Scientist: The binder covers a patch of Pirellulaceae bis(5'-nucleosyl)-tetraphosphatase [asymmetrical] where a proline-bearing loop lies beside the start of a helix and strands carrying arginines.

The target is: MSNRTVVYAAGVLLLTRDEPRKFLLMRHSDRWDLPKGHAEKGEHAYQTALREMEEETGISASEVQLDPGFRYRSTYEVTYRKQPGEVFEKRVTFFLGWIDRPVDIICTEHPESGWIQWHPPHQIQAQAIDPLLQAVAEYLEGSKTEG

The starting minibinder, of 91 residues, is: SILELVRELDPNATDEELRDVIMRLYREAQEQAKGSDPAESDMIIFTFLWSLYDLHEEVKNGEITAEEFKRRAEAAGRRFERAMEELLRRQ

Predicted structure:
Amino acid sequence: MSNRTVVYAAGVLLLTRDEPRKFLLMRHSDRWDLPKGHAEKGEHAYQTALREMEEETGISASEVQLDPGFRYRSTYEVTYRKQPGEVFEKRVTFFLGWIDRPVDIICTEHPESGWIQWHPPHQIQAQAIDPLLQAVAEYLEGSKTEG
Amino acid sequence: SILELVRELDPNATDEELRDVIMRLYREAQEQAKGSDPAESDMIIFTFLWSLYDLHEEVKNGEITAEEFKRRAEAAGRRFERAMEELLRRQ
Repeated sequence: MSNRTVVYAAGVLLLTRDEPRKFLLMRHSDRWDLPKGHAEKGEHAYQTALREMEEETGISASEVQLDPGFRYRSTYEVTYRKQPGEVFEKRVTFFLGWIDRPVDIICTEHPESGWIQWHPPHQIQAQAIDPLLQAVAEYLEGSKTEG
Repeated sequence: SILELVRELDPNATDEELRDVIMRLYREAQEQAKGSDPAESDMIIFTFLWSLYDLHEEVKNGEITAEEFKRRAEAAGRRFERAMEELLRRQ
């Protein structure tokens, strides 16, 4: 009997095509995260990810090419202050997005957000970040050998 | 064609085999979208491709049968073709 309400979120890991390759992290007060947020009614995860990216960073969806061969999903329990005592199942989907070069980030909430040099393996934050970065690194290595 | 590639999808494909078909579908869909606004065509293309990934996970998990996978995958391909045709008519 699993009647738990499911909530959906999506985000994007942005990687640059140029060298040195970089990726984008958003700085919160006590942690790093990727541009992401909750789905709106009727959205596919792809739409949520690009909308939240644009809202949080100012980067237009037209500047980004999503990689059709990569996605990363995680599921975990969350609670919300407005629904005390209720446990939700949160399902987050991350996409890989390519941009030609680093661009200025327009984010008034998180001025310390920025482009980090892509140099796997990374040990930035074990929760939520490092596993995703490792999955991308393995995907990129596999794609090279297909060649 | 899109529908020919969709019909070739094997419910028992490995993740790598599925990805190979997805990449072929992506190239075919991009060719069909030439001349259109990339923002609009990408929305149609990725909605289609990600639905196929979702269906494959469902059949691998036993949530749907192989027959239902094939039916829904073909339906997704037909929705893609209708959406793309409508987009190109507006352009």

How do they meet?

Colleague: From binder helix 2, R19, M23 and Y26 lie against the target loop around P68 and G69. From helix 3, F46, W50 and Y53 cover target Y46, P68 and R71, while D54 and E57 form salt bridges with target arginines. All structures and outcomes here come from computation, with nothing measured at the bench.

Scientist: The first round is F46D/E57Y. Does it sacrifice predicted binding strength?

Colleague: Yes, a great deal. Binder F46 rests against target Y46, L66 and P68, and binder E57 pairs with target R73. The variant has no reliable placement. Burying a charge on that nonpolar patch could be costly, though this pair alone cannot assign blame. The starting design remains the current lead.

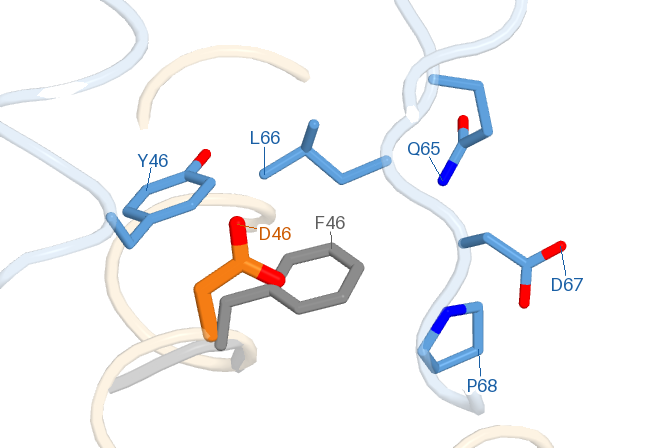
F46D is laid onto the earlier pose near target Y46, L66 and P68, with the old side chain gray, the new one orange and target residues blue. Only one of the repeated predictions is pictured each time, with dashes for its possible hydrogen bonds; the text follows the consensus of the predictions, so the two can differ.

Scientist: Should F46D/W50Q be avoided?

Colleague: Yes, predicted binding drops sharply. Binder W50 lies against target H44, P68, R71 and F95, a helical turn from binder F46. Both aromatic rings give way to smaller polar groups, and no dependable pose remains to show which loss matters.

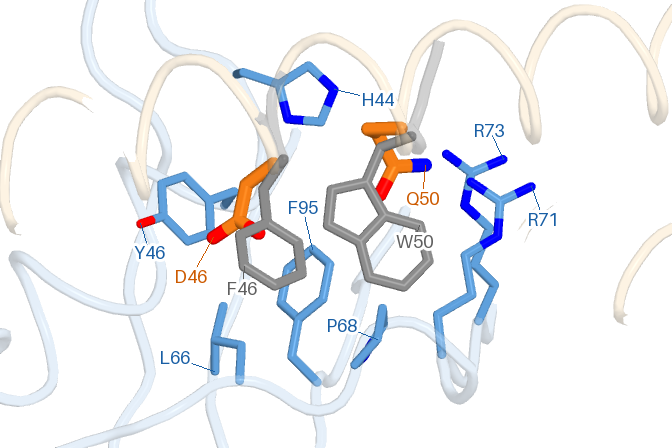
F46D/W50Q is overlaid on the earlier pose beside target H44, Y46, P68 and R71.

Scientist: Does the R19D/W50D variant bind less well than the current lead in the predictions?

Colleague: Yes, far less well. Binder R19 hydrogen-bonds to the backbone of target G69 and leans on target Y139. Aspartate lacks both its reach and its hydrogen-bond donors. The binder's W50 ring goes too, and the variant cannot be placed with confidence, so either edit could be responsible.

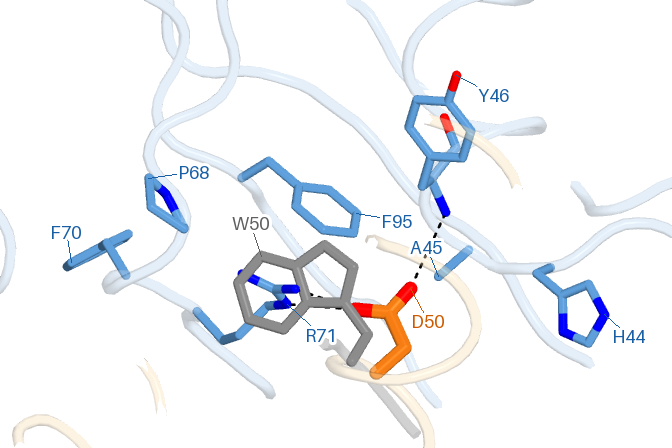
W50D is shown with target H44, A45, R71 and F95.

Scientist: Would you expect Y26L/F46Y to help this binder engage the target?

Colleague: No, it should hinder engagement severely. Binder Y26 hydrogen-bonds to target Q65 and touches P68. Leucine cannot make that bond, while tyrosine at binder position 46 adds a hydroxyl that needs room and a partner. With no trustworthy pose, the cause stays open.

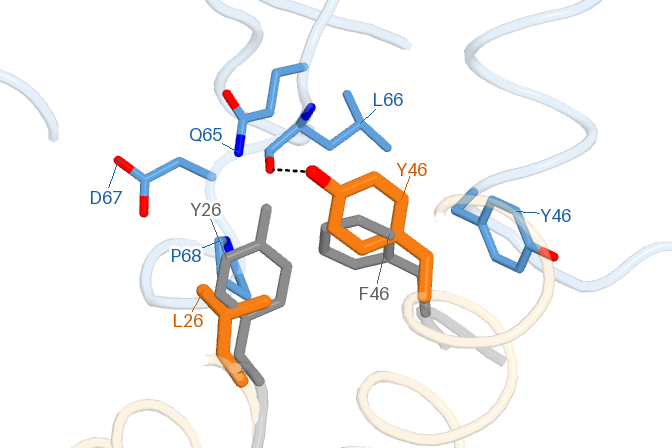
Y26L/F46Y is shown with target Y46, Q65, L66 and P68.

Scientist: Does W50Q/E57Y sacrifice modelled binding strength?

Colleague: No, predicted strength improves greatly, and this becomes the current lead. Binder Q50 touches target A45 and hydrogen-bonds to R71, which the tryptophan only lay against. Binder Y57 packs along target R73 in place of the salt bridge.

Elsewhere, binder T47 meets target H44, binder E63 pairs with target R91, and binder D20 no longer sits near the like charge of target E146. Binder Y26 and D54 lose their bonds to target Q65 and R71, respectively. Neither edit earns sole credit, but each fared badly alongside F46D, which casts suspicion on that aspartate.

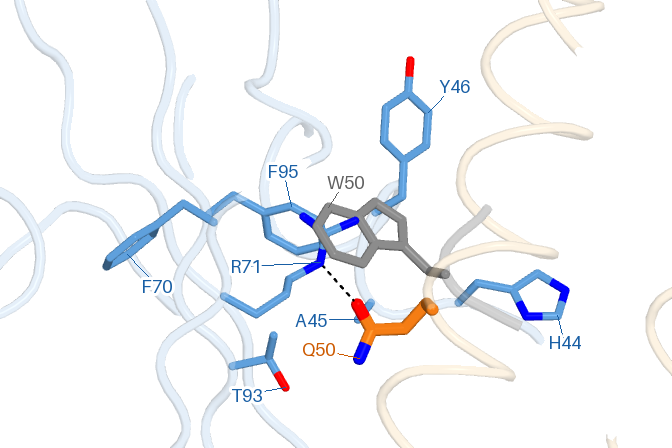
W50Q is shown among target H44, A45, R71 and F95.

Scientist: With both edits carried forward, should M43K/F46D be avoided?

Colleague: Yes, computed binding falls steeply. In the current lead, binder M43 touches target Q47, and binder F46 still covers target Y46, L66 and P68. Both helix 3 side chains become charged, and no convincing pose emerges.

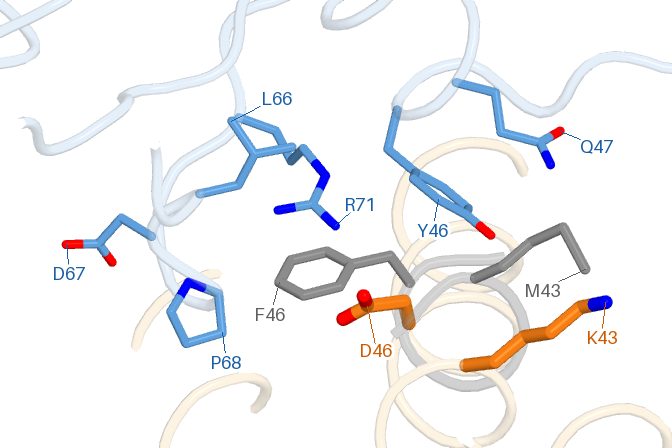
M43K/F46D is shown near target Y46, Q47, L66 and P68.

Scientist: Is V21L/F46D predicted to bind less well than the current lead?

Colleague: Yes, much less well. Binder V21, in helix 2, has no consistent target contact, and leucine is a modest change. The variant's placement is uncertain, but losing the binder's F46 ring is the likelier cause.

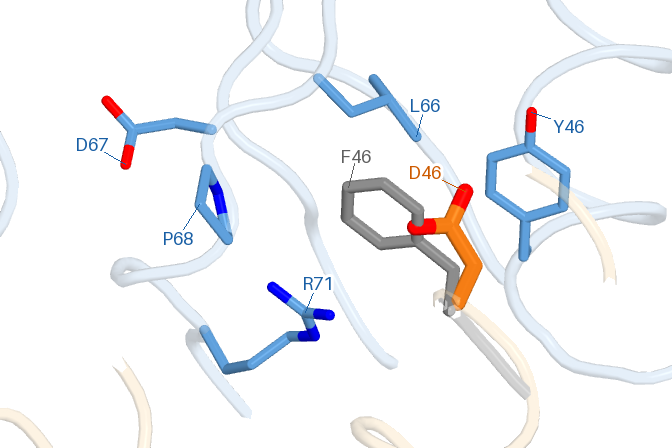
F46D is superimposed on the earlier pose beside target Y46, L66 and P68.

Scientist: Would you expect D42T/F46D to help engagement?

Colleague: No, it should hinder it badly. Binder D42 only grazes target Y46. Threonine removes a negative charge one turn from the new aspartate, yet there is still no credible pose, so repulsion between those two binder positions seems insufficient to explain the trouble.

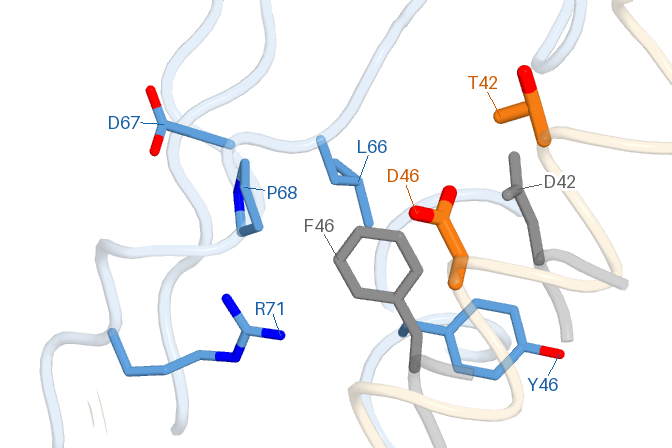
D42T/F46D is shown with target Y46, L66 and P68.

Scientist: Does F46D/R79E sacrifice predicted strength?

Colleague: Yes, heavily. Binder R79, in helix 4, makes no lasting contact with the target. Reversing its charge might affect the binder itself, but the unresolved pose matches every other replacement of binder F46 by aspartate.

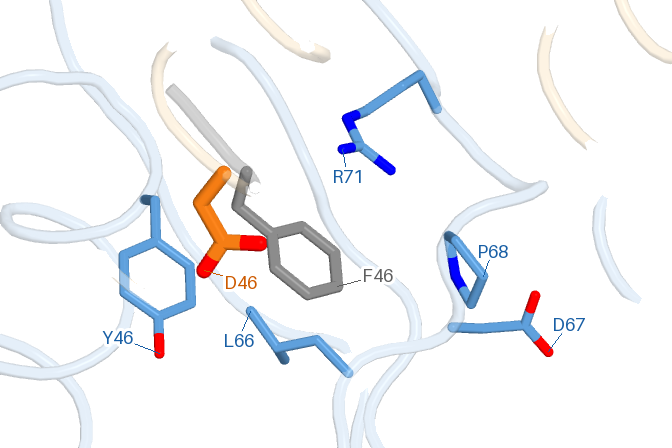
F46D is laid onto the earlier pose near target Y46, P68 and R71.

Scientist: Should Y26F/Y53M be avoided?

Colleague: Yes, modelled binding drops a long way. Binder Y26 rests on target P68, while binder Y53 lies along target R71 and hydrogen-bonds to the backbone of P68 and G69. Phenylalanine keeps a ring, whereas methionine gives up both ring and hydroxyl. That makes Y53M a plausible culprit, though no reliable pose confirms it.

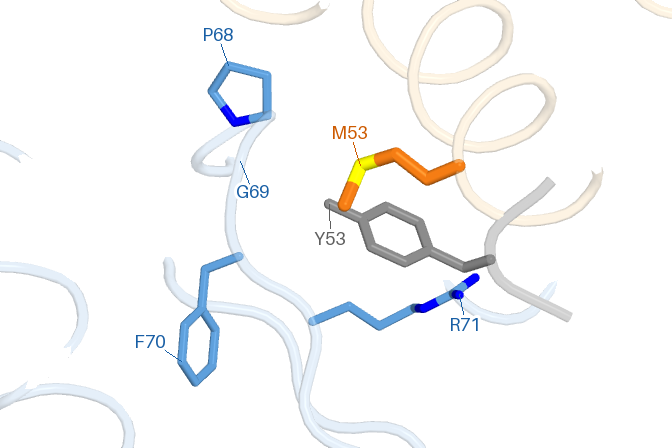
Y53M is shown beside target P68, G69 and R71.

Scientist: Is the Q50L/E63D variant expected to bind less well than the current lead?

Colleague: Yes, far less well. Leucine cannot reproduce the hydrogen bond from binder Q50 to target R71. In a binder loop, shortening E63 may put target R91 beyond salt-bridge range. Both are inferences, since the variant has no settled placement.

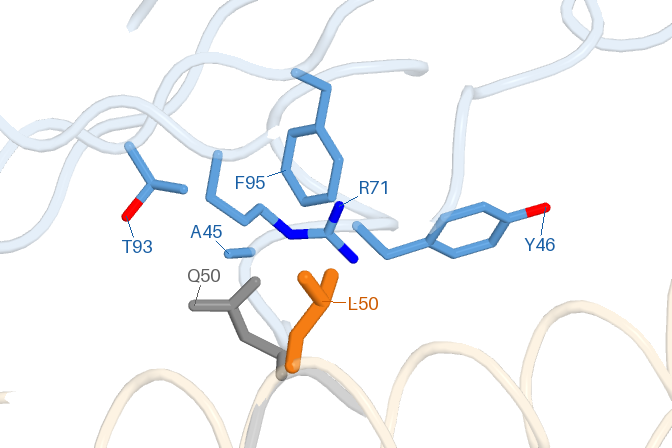
Q50L is overlaid on the earlier pose with target A45, Y46 and R71.

Scientist: Would you expect M43K/E81D to help the binder engage?

Colleague: No, predicted engagement seems unaffected, and the current lead stays. Where binder M43 rests on target Q47, lysine just brushes target Y46 and Q47. Binder position 81, in helix 4, has no stable contact either way. The methionine's packing looks dispensable, which further implicates F46D in the M43K/F46D result.

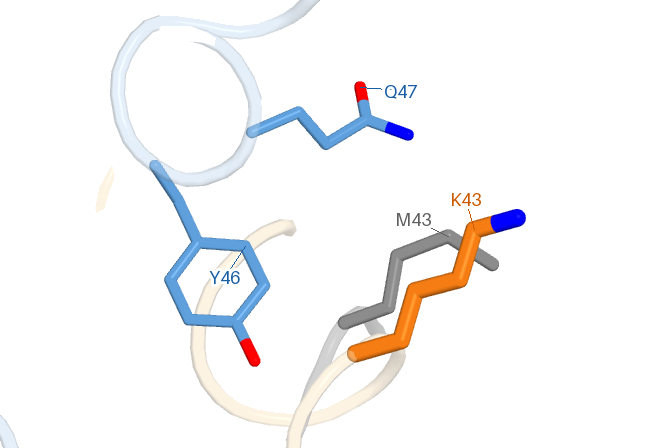
M43K is shown next to target Y46 and Q47.

Scientist: Does Q50M/Y57H sacrifice computed binding strength?

Colleague: Yes, by a wide margin. Methionine lacks the amide through which binder Q50 bonds to target R71, and histidine offers target R73 a smaller ring than binder Y57 does. The pose is too uncertain to separate these effects.

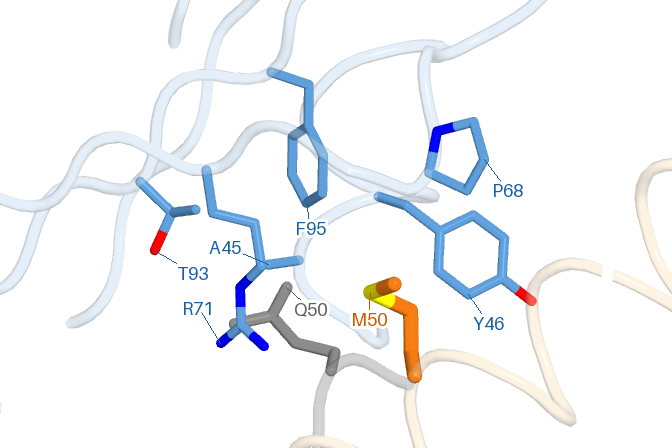
Q50M is shown among target A45, Y46, R71 and F95.

Scientist: Should F46A/E63D be avoided?

Colleague: Yes, predicted binding drops, though less drastically. Binder A46 still touches target Y46 but loses L66 and P68, and binder D63 hardly reaches target R91, giving up the salt bridge. New hydrogen bonds, from binder Y26 to target Q65 and from binder T47 and the M43 backbone to target Y46, do not compensate. The patch may tolerate a small nonpolar group better than a charge.

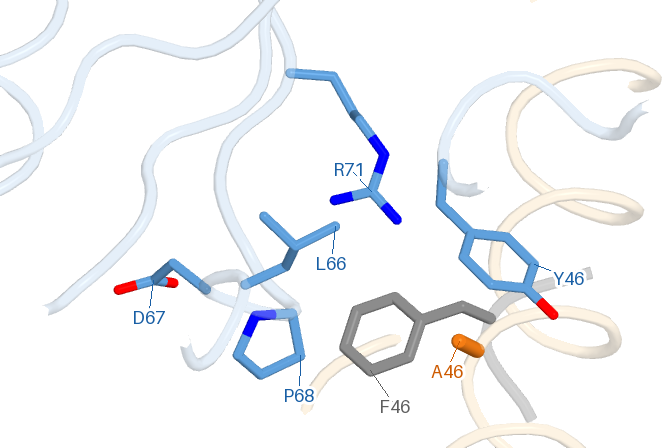
F46A is shown with target Y46, L66 and P68.

Scientist: Is T47S/Q50D predicted to bind less well than the current lead?

Colleague: No, it is predicted to bind better, and both edits are carried forward. Binder S47 keeps threonine's contact with target H44. Binder D50 turns the hydrogen bond with target R71 into a salt bridge, touches H44, and hydrogen-bonds to the backbone of target A45 and Y46. Binder Y57 also gains a hydrogen bond to target T75.

A carboxylate plausibly suits this spot, between an arginine and the exposed backbone amides at a helix's start, although Q50D is not tested alone. The R19D/W50D loss may therefore owe more to R19D, or to its different background.

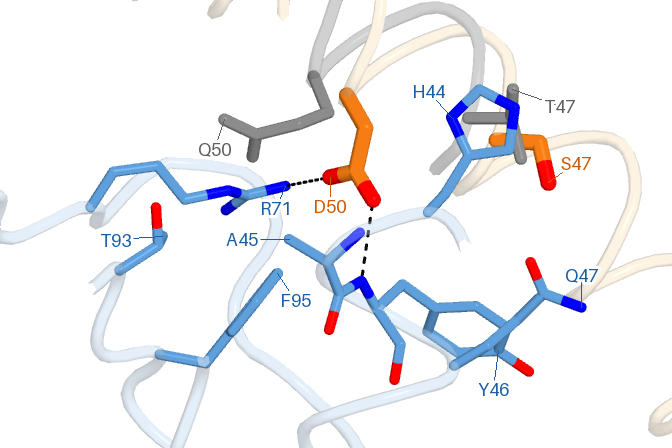
T47S/Q50D is shown with target H44, A45, Y46 and R71.

Scientist: Would you expect Y53E/E63M to help engagement?

Colleague: No, it should hinder it greatly. Binder E53 stays against target R71 and forms salt bridges with R71 and R73, but loses tyrosine's bond to the target P68 backbone. Binder M63 cannot pair with target R91 and only skims it. Binder Y57 loses target R73 and T75, while binder M23 gains target G69. The new charge pairs apparently cannot repay those losses.

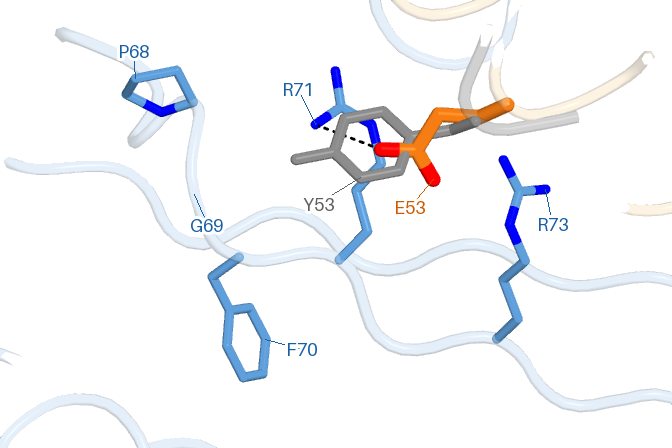
Y53E is shown beside target P68, R71 and R73.

Scientist: Does Y26R/S47D sacrifice predicted strength?

Colleague: Yes, severely. The pose shifts, with binder R26 trading tyrosine's contact on target P68 for a salt bridge to D67 and hydrogen bonds to Y139 and S143. Binder D47 loses serine's contact with target H44, and binder D50 and M23 stop packing against target H44 and P68, respectively. Binder R19 moves from target G69 to F70 and the R71 backbone, and binder E16 nears the like charge of target E138. The new bonds seem to come at the expense of the old fit.

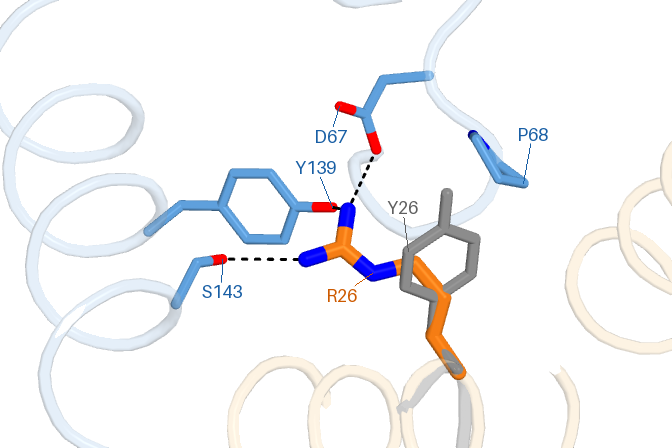
Y26R is shown near target D67, Y139 and S143, with the old binder laid onto the new pose.

Scientist: Should F46Y/Y53A be avoided?

Colleague: Yes, modelled binding drops. The binder's new tyrosine keeps phenylalanine's contacts with target Y46, L66 and P68 and adds a hydrogen bond to the L66 backbone, while binder M23 gains target G69. Binder A53, however, loses the bond to target P68 and scarcely reaches R71 and R73. The contacts point to Y53A, but F46Y also lost when paired with Y26L, so it is not cleared.

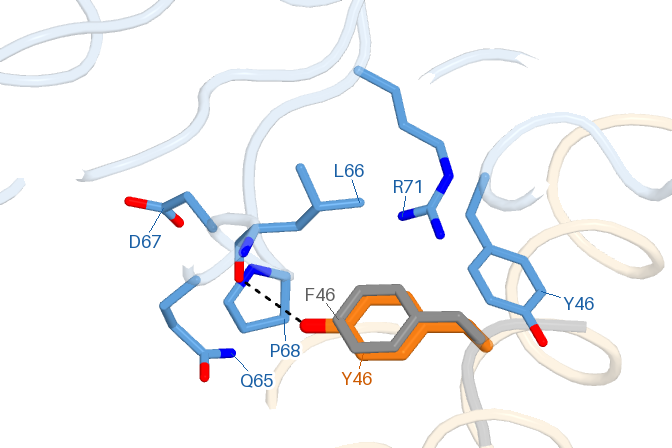
F46Y is shown with target Y46, L66 and P68.

Scientist: Which design comes out best overall?

Colleague: The one carrying T47S/W50D/E57Y relative to the start. It is predicted to bind far better than the starting design, with a confidently modelled interface.

Its sequence is: SILELVRELDPNATDEELRDVIMRLYREAQEQAKGSDPAESDMIIFSFLDSLYDLHYEVKNGEITAEEFKRRAEAAGRRFERAMEELLRRQ

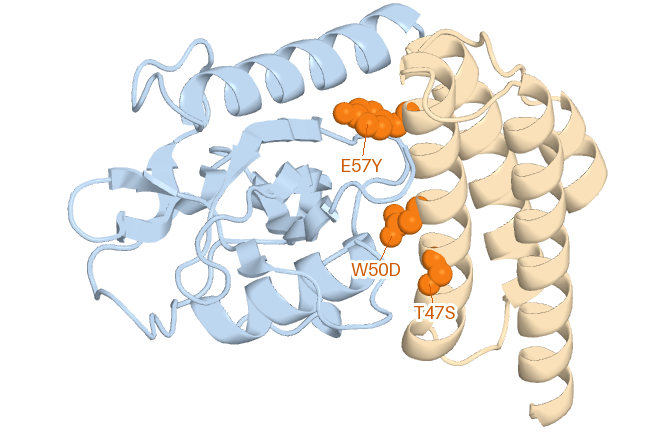
The whole complex shows the target in pale blue and the binder in pale orange, with the T47S/W50D/E57Y side chains as orange spheres.

Scientist: What does this target want from a binder?

Colleague: The predictions favor a nonpolar anchor beside well-placed polar groups, mostly on helix 3. They favor phenylalanine at binder position 46, covering target Y46, L66 and P68, and aspartate at 50, linking target R71 with the A45 and Y46 backbone. Tyrosines suit binder positions 53 and 57, where each lies along a target arginine and makes a hydrogen bond.

Around that core, the best design has a small S47 against target H44 and an E63 long enough to reach target R91. Binder R19, M23 and Y26 hold the target's P68 and G69 loop, while binder position 43 appears to tolerate change.

Because the edits come in pairs, individual preferences remain inferences. The predictions weigh most consistently against aspartate at binder position 46. They also disfavor variants that replace binder Y53, put leucine or methionine at 50, or give up the salt bridge at 63, and those whose new salt bridges come at the cost of established packing and backbone hydrogen bonds.